Scientist: The surface this nanobody covers is a helical stretch and a basic loop on an NB-ARC domain-containing protein from Oryza meridionalis.

The target is: MPLHSLRSLHLGYCGSIPQLPERLGGLTALTEPSIWNCGGIKFLPESIQQLTNLLILDIAACPELKLWCTADENVMKLAHIKRKLSIRA

The starting nanobody, numbered sequentially rather than by an antibody scheme, is: QVQLQESGGGLVQPGGSLRLSCAASGDIRSIYYAGWYRQAPGHQRELVAVKIDEDITAYTESVKGRFTISRDNARKMVYLQMNSLKPEDTAVYYCNAVDDDGSGYYSEDYDYWGQGTQVTVSS

Modelled complex:
């Protein structure tokens, strides 16, 4: 399956990863990323705003990222994700 | 087919208050995403306030503490309470809603917009 057509991406149990790369914005076909139990990630890269096809962003068990995502200024960067923006403990 | 209709706009003096209402009619199940946008002449439309699911409420910095978004899913209504209004708040305000249709996570067909209501704050 060609990866340039990737529509979904799941990151799980990524405790040692300190950040997602800015190259994430190059996955322009993404519609439904999820990030679960990645305690080291503190914020999303600015390139998330380039992913205009995103419909769903599911974040769970990522305490630092949850804090970042729920601050007003950062919610505004994610407001193009209208189908489901799920940010859970 | 869903239609959104805003009401409650008008002319007010600085420091005054208005409550905008947005009524959804048609075959709508539940408002998942509720947003208020505004556009002043010569400016890009900007997001003012958003309420997403049960957990997320956010405001642009210039209205924080003055505006309150709320949603009543039983009545299919979205509201924007606007207090301490300033001339800079003058704009056409648009209601935006996304329906949770129950068919799956991946449908985007339920993004609806109203026609707008004018808010004018003059000194």

Colleague: Structures and rankings alike come from prediction, with nothing measured at the bench. Each mutant is compared with the parent, the best design so far, and replaces it only by ranking higher.

Scientist: What does A58K/Y59I/Y110K do? In CDR2, A58 rests against target D72 and V75, and the Y59 backbone hydrogen-bonds to D72. In CDR3, Y110 grazes target R83.

Colleague: It ranks far lower, with no reliable binding mode. Lysine may crowd the space that alanine fits, but the three effects cannot be separated.

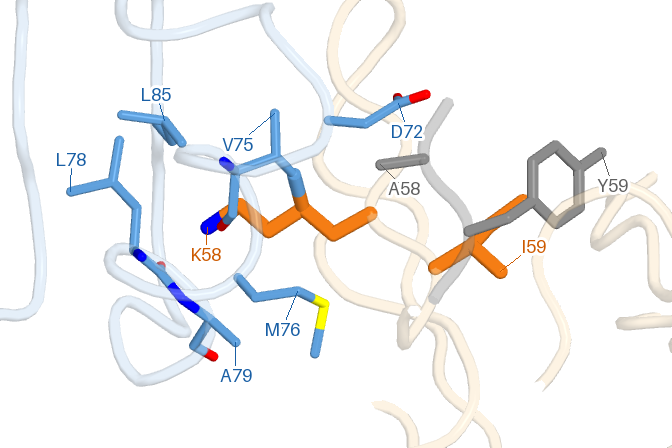
A58K/Y59I near target D72, V75 and M76, with old side chains gray, new ones orange and target residues blue. The close-ups each come from a single predicted structure, whose polar contacts are dashed; only those that persist from model to model count as bonds in the text.

Scientist: And E54W? This CDR2 glutamate has no consistent target contact.

Colleague: That mutant ranks lower and cannot be placed with confidence. The contacts don't explain why.

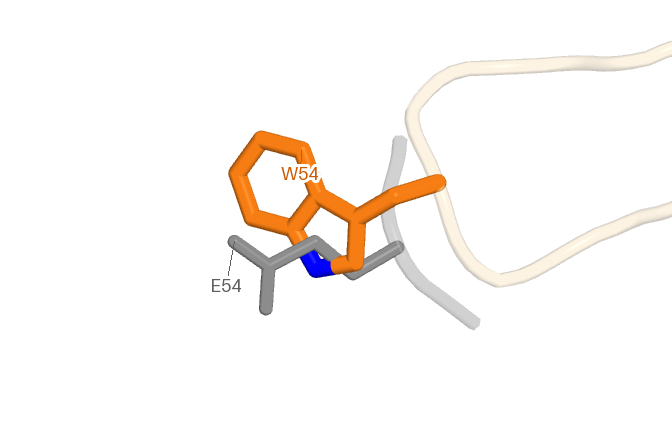
E54W, with no target residue near enough to draw.

Scientist: What about Y59P, where the binder's backbone bonds to target D72?

Colleague: It ranks much lower, and its placement is uncertain. Proline lacks an amide hydrogen and constrains the backbone, so it probably disrupts that bond or the local shape.

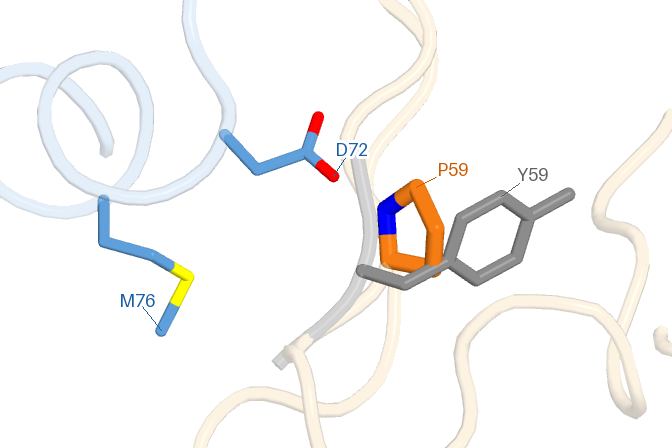
Y59P beside target D72 and M76.

Scientist: T57 in CDR2 only brushes target D72. How does T57D fare?

Colleague: Lower than the parent, without a dependable pose. Repulsion between the two aspartates is a plausible cause.

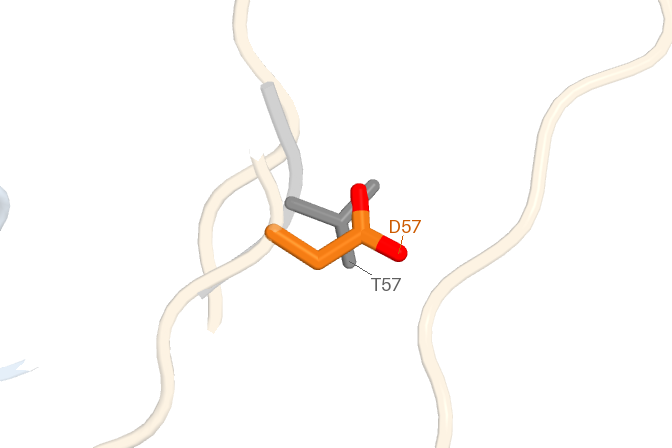
T57D, with no target residue within drawing range.

Scientist: Y105 in CDR3 lightly touches target R83. What comes of Y105V?

Colleague: It ranks higher and becomes the parent. Valine also just grazes R83, while binder Y110 gains packing against target K82 and binder I56 loses it against target L85. The benefit may be indirect, since the valine's own contacts don't account for it.

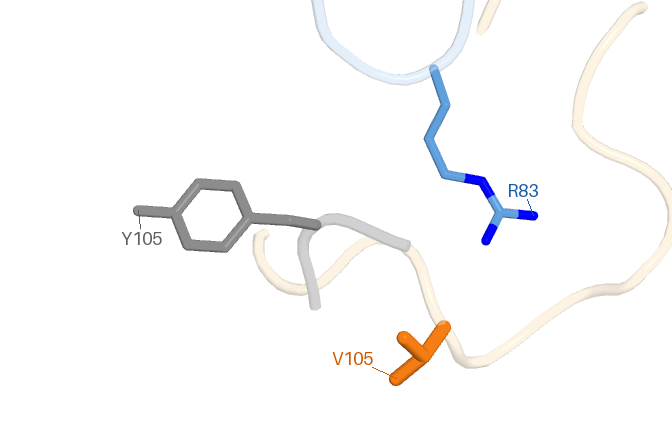
Y105V near target R83, with the old binder laid onto the new pose.

Scientist: How about G104H/Y110T/D111L in CDR3? G104 skims target R83, Y110 lies against K82 and R83, and D111 forms a salt bridge with K82.

Colleague: The ranking falls steeply, and no trustworthy pose emerges. Leucine cannot keep the salt bridge, which may matter, though either accompanying substitution could contribute.

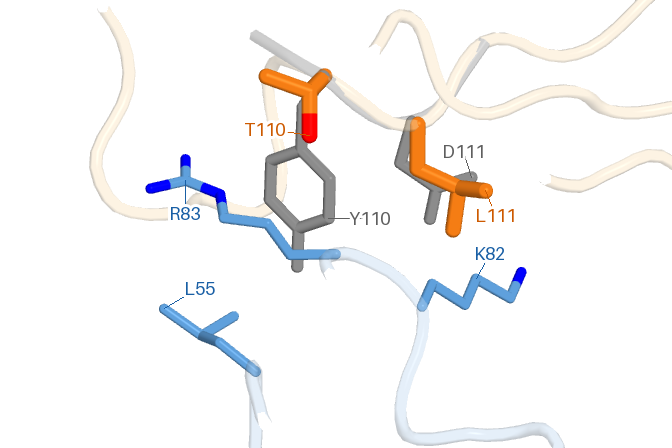
Y110T/D111L laid onto the parent's pose, near target L55, K82 and R83.

Scientist: In CDR1, Y33 hydrogen-bonds to the backbone of target A79 and leans on K82. What happens with Y33I?

Colleague: Isoleucine ranks far lower, leaving the binding mode unresolved. A short, branched side chain probably cannot replace a flat ring against the lysine's hydrocarbon stem.

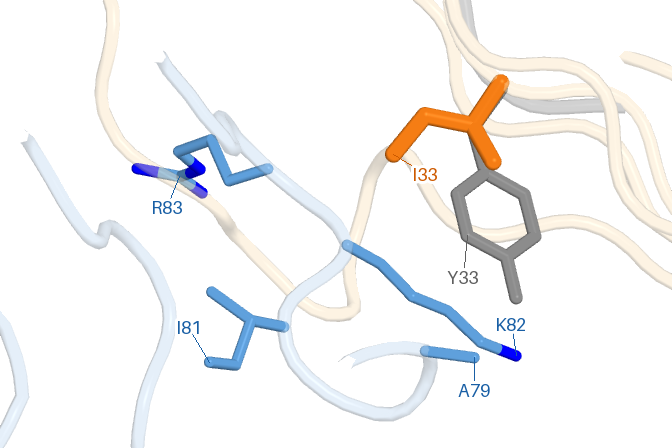
Y33I laid onto the parent's pose, near target A79, I81 and K82.

Scientist: And A58Y/N96S/D111E? A58 sits against target D72 and V75, while N96 hydrogen-bonds to target K82 and D111 pairs with its charge.

Colleague: This lands far below the parent, with no secure placement. Tyrosine may be too bulky, and changing the reach of both lysine partners could misalign them. No single cause is isolated.

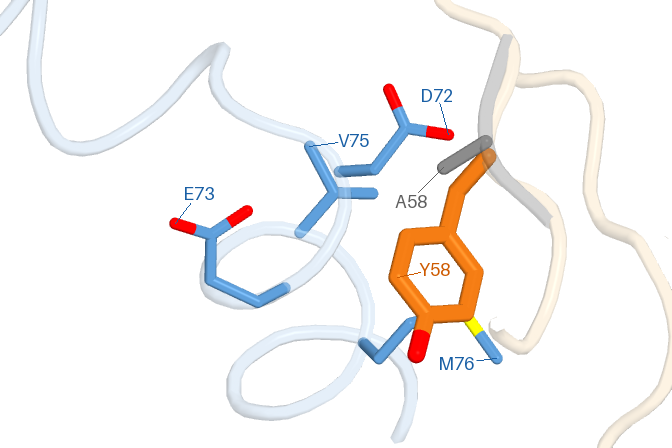
A58Y laid onto the parent's pose, near target D72, V75 and M76.

Scientist: Back at the tyrosine touching target A79 and K82, what does Y33R give?

Colleague: A much lower rank and an uncertain complex. Arginine removes the ring and brings positive charge toward K82, both likely drawbacks.

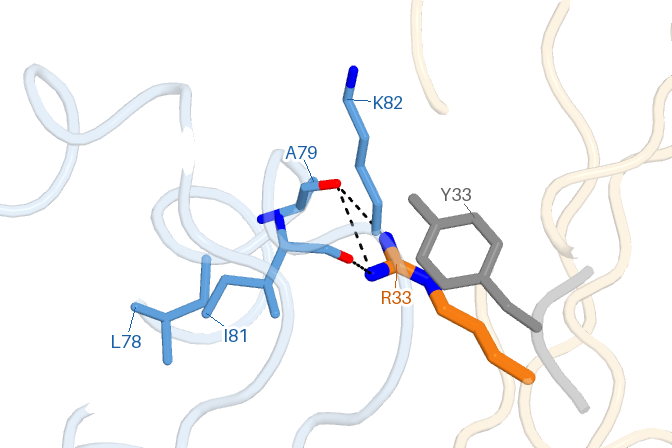
Y33R beside target A79, I81 and K82.

Scientist: What about the opposite charge, Y33E, in place of those same A79 and K82 contacts?

Colleague: It too ranks far lower, with no convincing pose. A complementary charge apparently cannot stand in for the ring's packing.

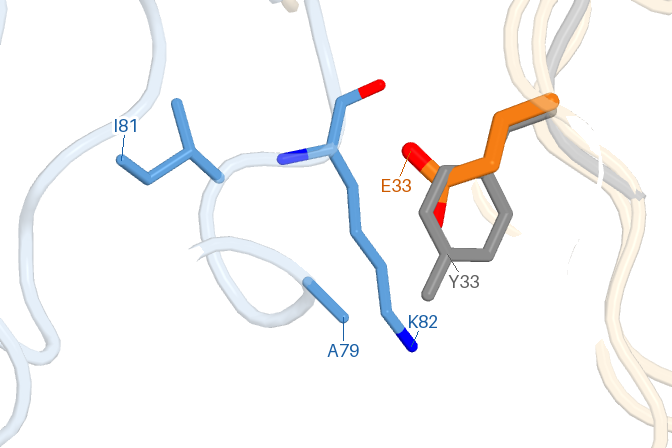
Y33E laid onto the parent's pose, near target A79, I81 and K82.

Scientist: How does Y33F/I52E/E54W compare? Y33 contacts target A79 and K82, I52 in CDR2 hardly reaches target L85, and E54 has no stable partner.

Colleague: It ranks higher, and all three substitutions carry forward. The pose shifts. F33 keeps the packing against K82 but lacks the hydroxyl for the A79 bond. E52 lies along target K84 and forms a salt bridge with it. W54 nestles among target L57, I59, K66, C69, T70, K84 and L85, and hydrogen-bonds to the K84 backbone.

Elsewhere, binder D53 gains a salt bridge to R83 and a bond to the K84 backbone. Binder Y32 settles against R83 and leaves K84 and L85, while binder Y59 loses its bond to D72. Since E54W alone ranks lower in the starting design, tryptophan's fit on this largely nonpolar patch seems to depend on the other substitutions present.

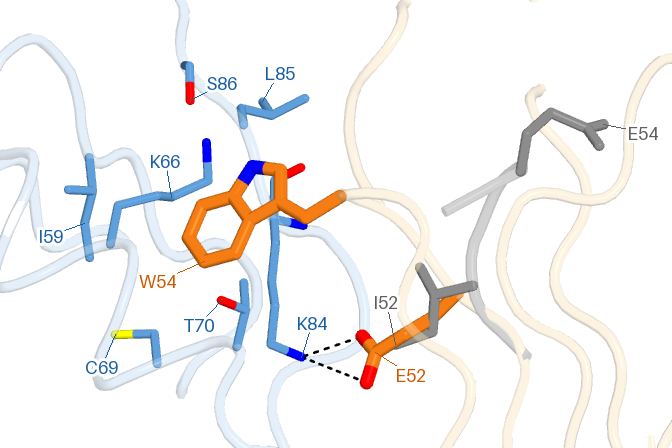
I52E/E54W near target I59, K66, T70, K84 and L85, with the old binder laid onto the new pose.

Scientist: With Y32 of CDR1 resting on target R83, what does Y32E do?

Colleague: The mutant drops far down the ranking and has no reliable pose. As at position 33, ring packing appears more useful than an opposite charge.

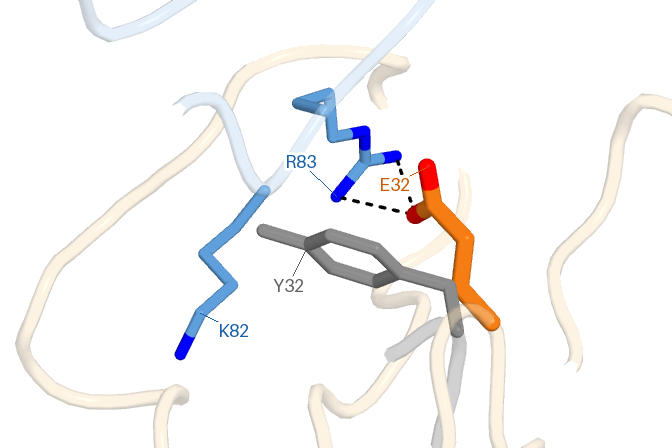
Y32E beside target K82 and R83.

Scientist: N96 in CDR3 hydrogen-bonds to target K82. And N96Q?

Colleague: Far lower, with the placement in doubt. Glutamine keeps the amide but adds a methylene, which suggests that reach is tightly constrained here.

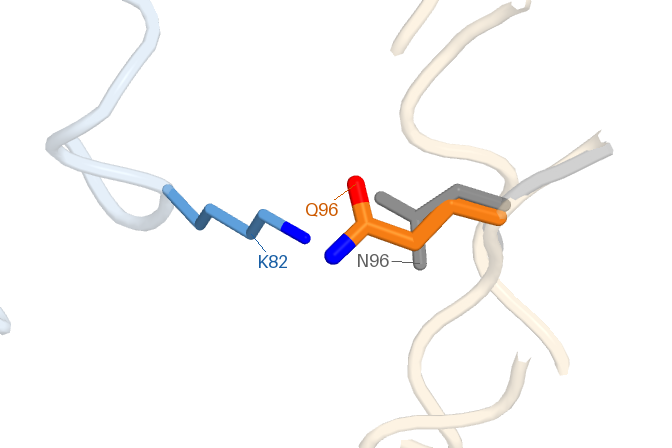
N96Q laid onto the parent's pose, beside target K82.

Scientist: What about D53W? The aspartate pairs with target R83, lies against K84 and bonds to its backbone.

Colleague: It ranks much lower, and no clear binding mode remains. Tryptophan gives up the salt bridge and may also crowd the target loop.

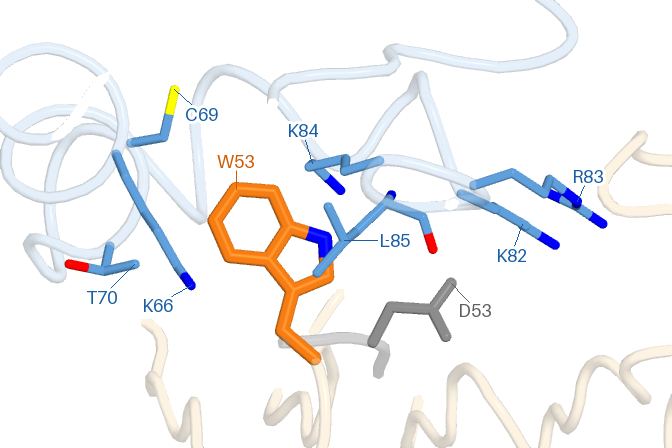
D53W near target K82, R83, K84 and L85.

Scientist: And F33Y/N96S/D100T? F33 presses against target K82, N96 hydrogen-bonds to it, and D100 in CDR3 forms a salt bridge with target R83.

Colleague: Together they rank far lower, without a credible pose. Tyrosine is accommodated at 33 in earlier parents, so disturbed polar contacts at 96 and 100 seem likelier causes, though neither is isolated.

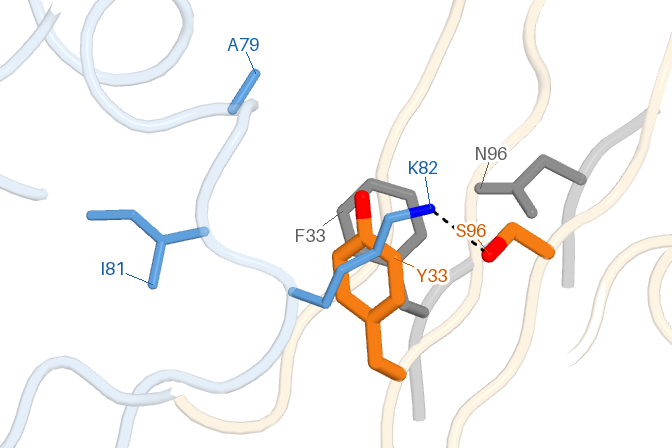
F33Y/N96S near target A79, I81 and K82.

Scientist: The backbone of binder G104 now hydrogen-bonds to target R83. How does G104N fare?

Colleague: Asparagine ranks higher, giving a new parent. It packs against target I87, and the R83 bond is no longer seen. Having a side chain here probably lets CDR3 cover more surface.

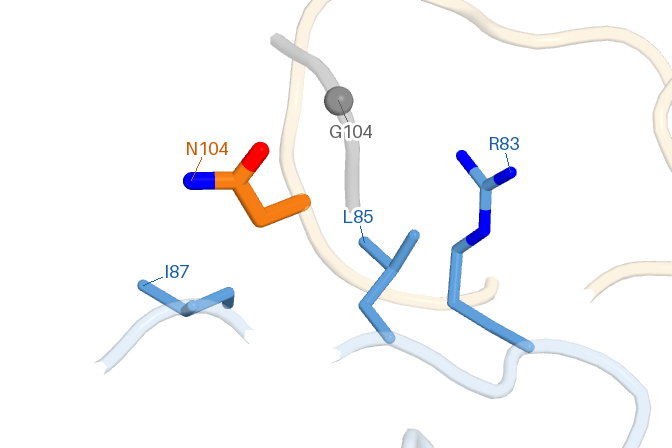
G104N near target R83, L85 and I87.

Scientist: Y106 in CDR3 shares a backbone-to-backbone hydrogen bond with target L55 and sits against L55 and K82. What does Y106W do?

Colleague: It ranks far lower. Tryptophan touches target E32, L55 and I56, but the backbone bond and K82 contact disappear. Binder A58 gains contact with target M76, whereas D53 loses its packing and bond with target K84, and W54 loses target I59. The larger ring seems to disturb the fit as far away as CDR2.

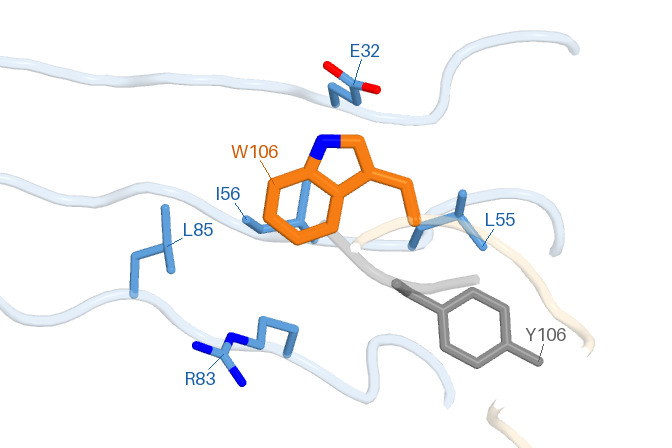
Y106W near target E32, L55 and I56, with the old binder laid onto the new pose.

Scientist: Which design ranks highest overall?

Colleague: The one carrying Y33F/I52E/E54W/G104N/Y105V. It ranks far higher than the start, and its predicted interface is confident.

Its sequence is: QVQLQESGGGLVQPGGSLRLSCAASGDIRSIYFAGWYRQAPGHQRELVAVKEDWDITAYTESVKGRFTISRDNARKMVYLQMNSLKPEDTAVYYCNAVDDDGSNVYSEDYDYWGQGTQVTVSS

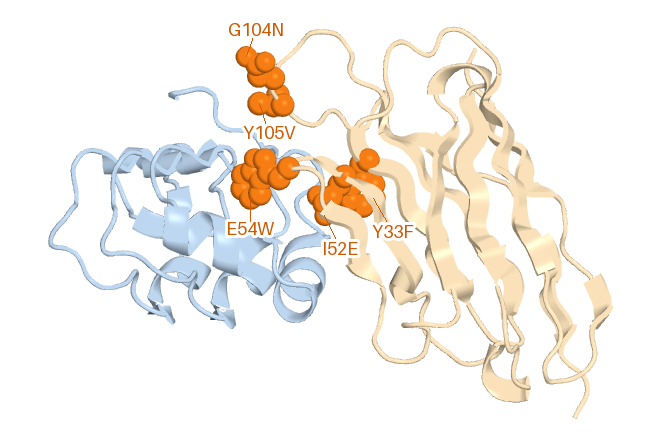
The final complex, with the target pale blue, the binder pale orange and side chains that differ from the start as orange spheres.

Scientist: So what does this target want from a binder?

Colleague: The predictions favor surrounding its basic loop with both rings and well-placed polar groups. Target K82 takes aromatic packing from binder Y32, F33 and Y106, nonpolar contact from V98, a short amide at N96 and an acid at D111. Target R83 pairs with binder D53 and D100, and K84 with E52.

Around that core, they favor W54 on the patch by target I59 and L85, in company with F33 and E52. Binder N104 reaches target I87, and V105 covers target L55 and I56. Along the helical stretch, binder L47, I56 and a small A58 supply nonpolar contacts, while K64 pairs with target D72.

They disfavor trading the rings at binder 32 or 33 for charge, isoleucine at 33, glutamine at 96, tryptophan at 53 or 106, aspartate at 57 and proline at 59. Even beside this positively charged loop, an acid appears useful only where it reaches a partner without sacrificing packing.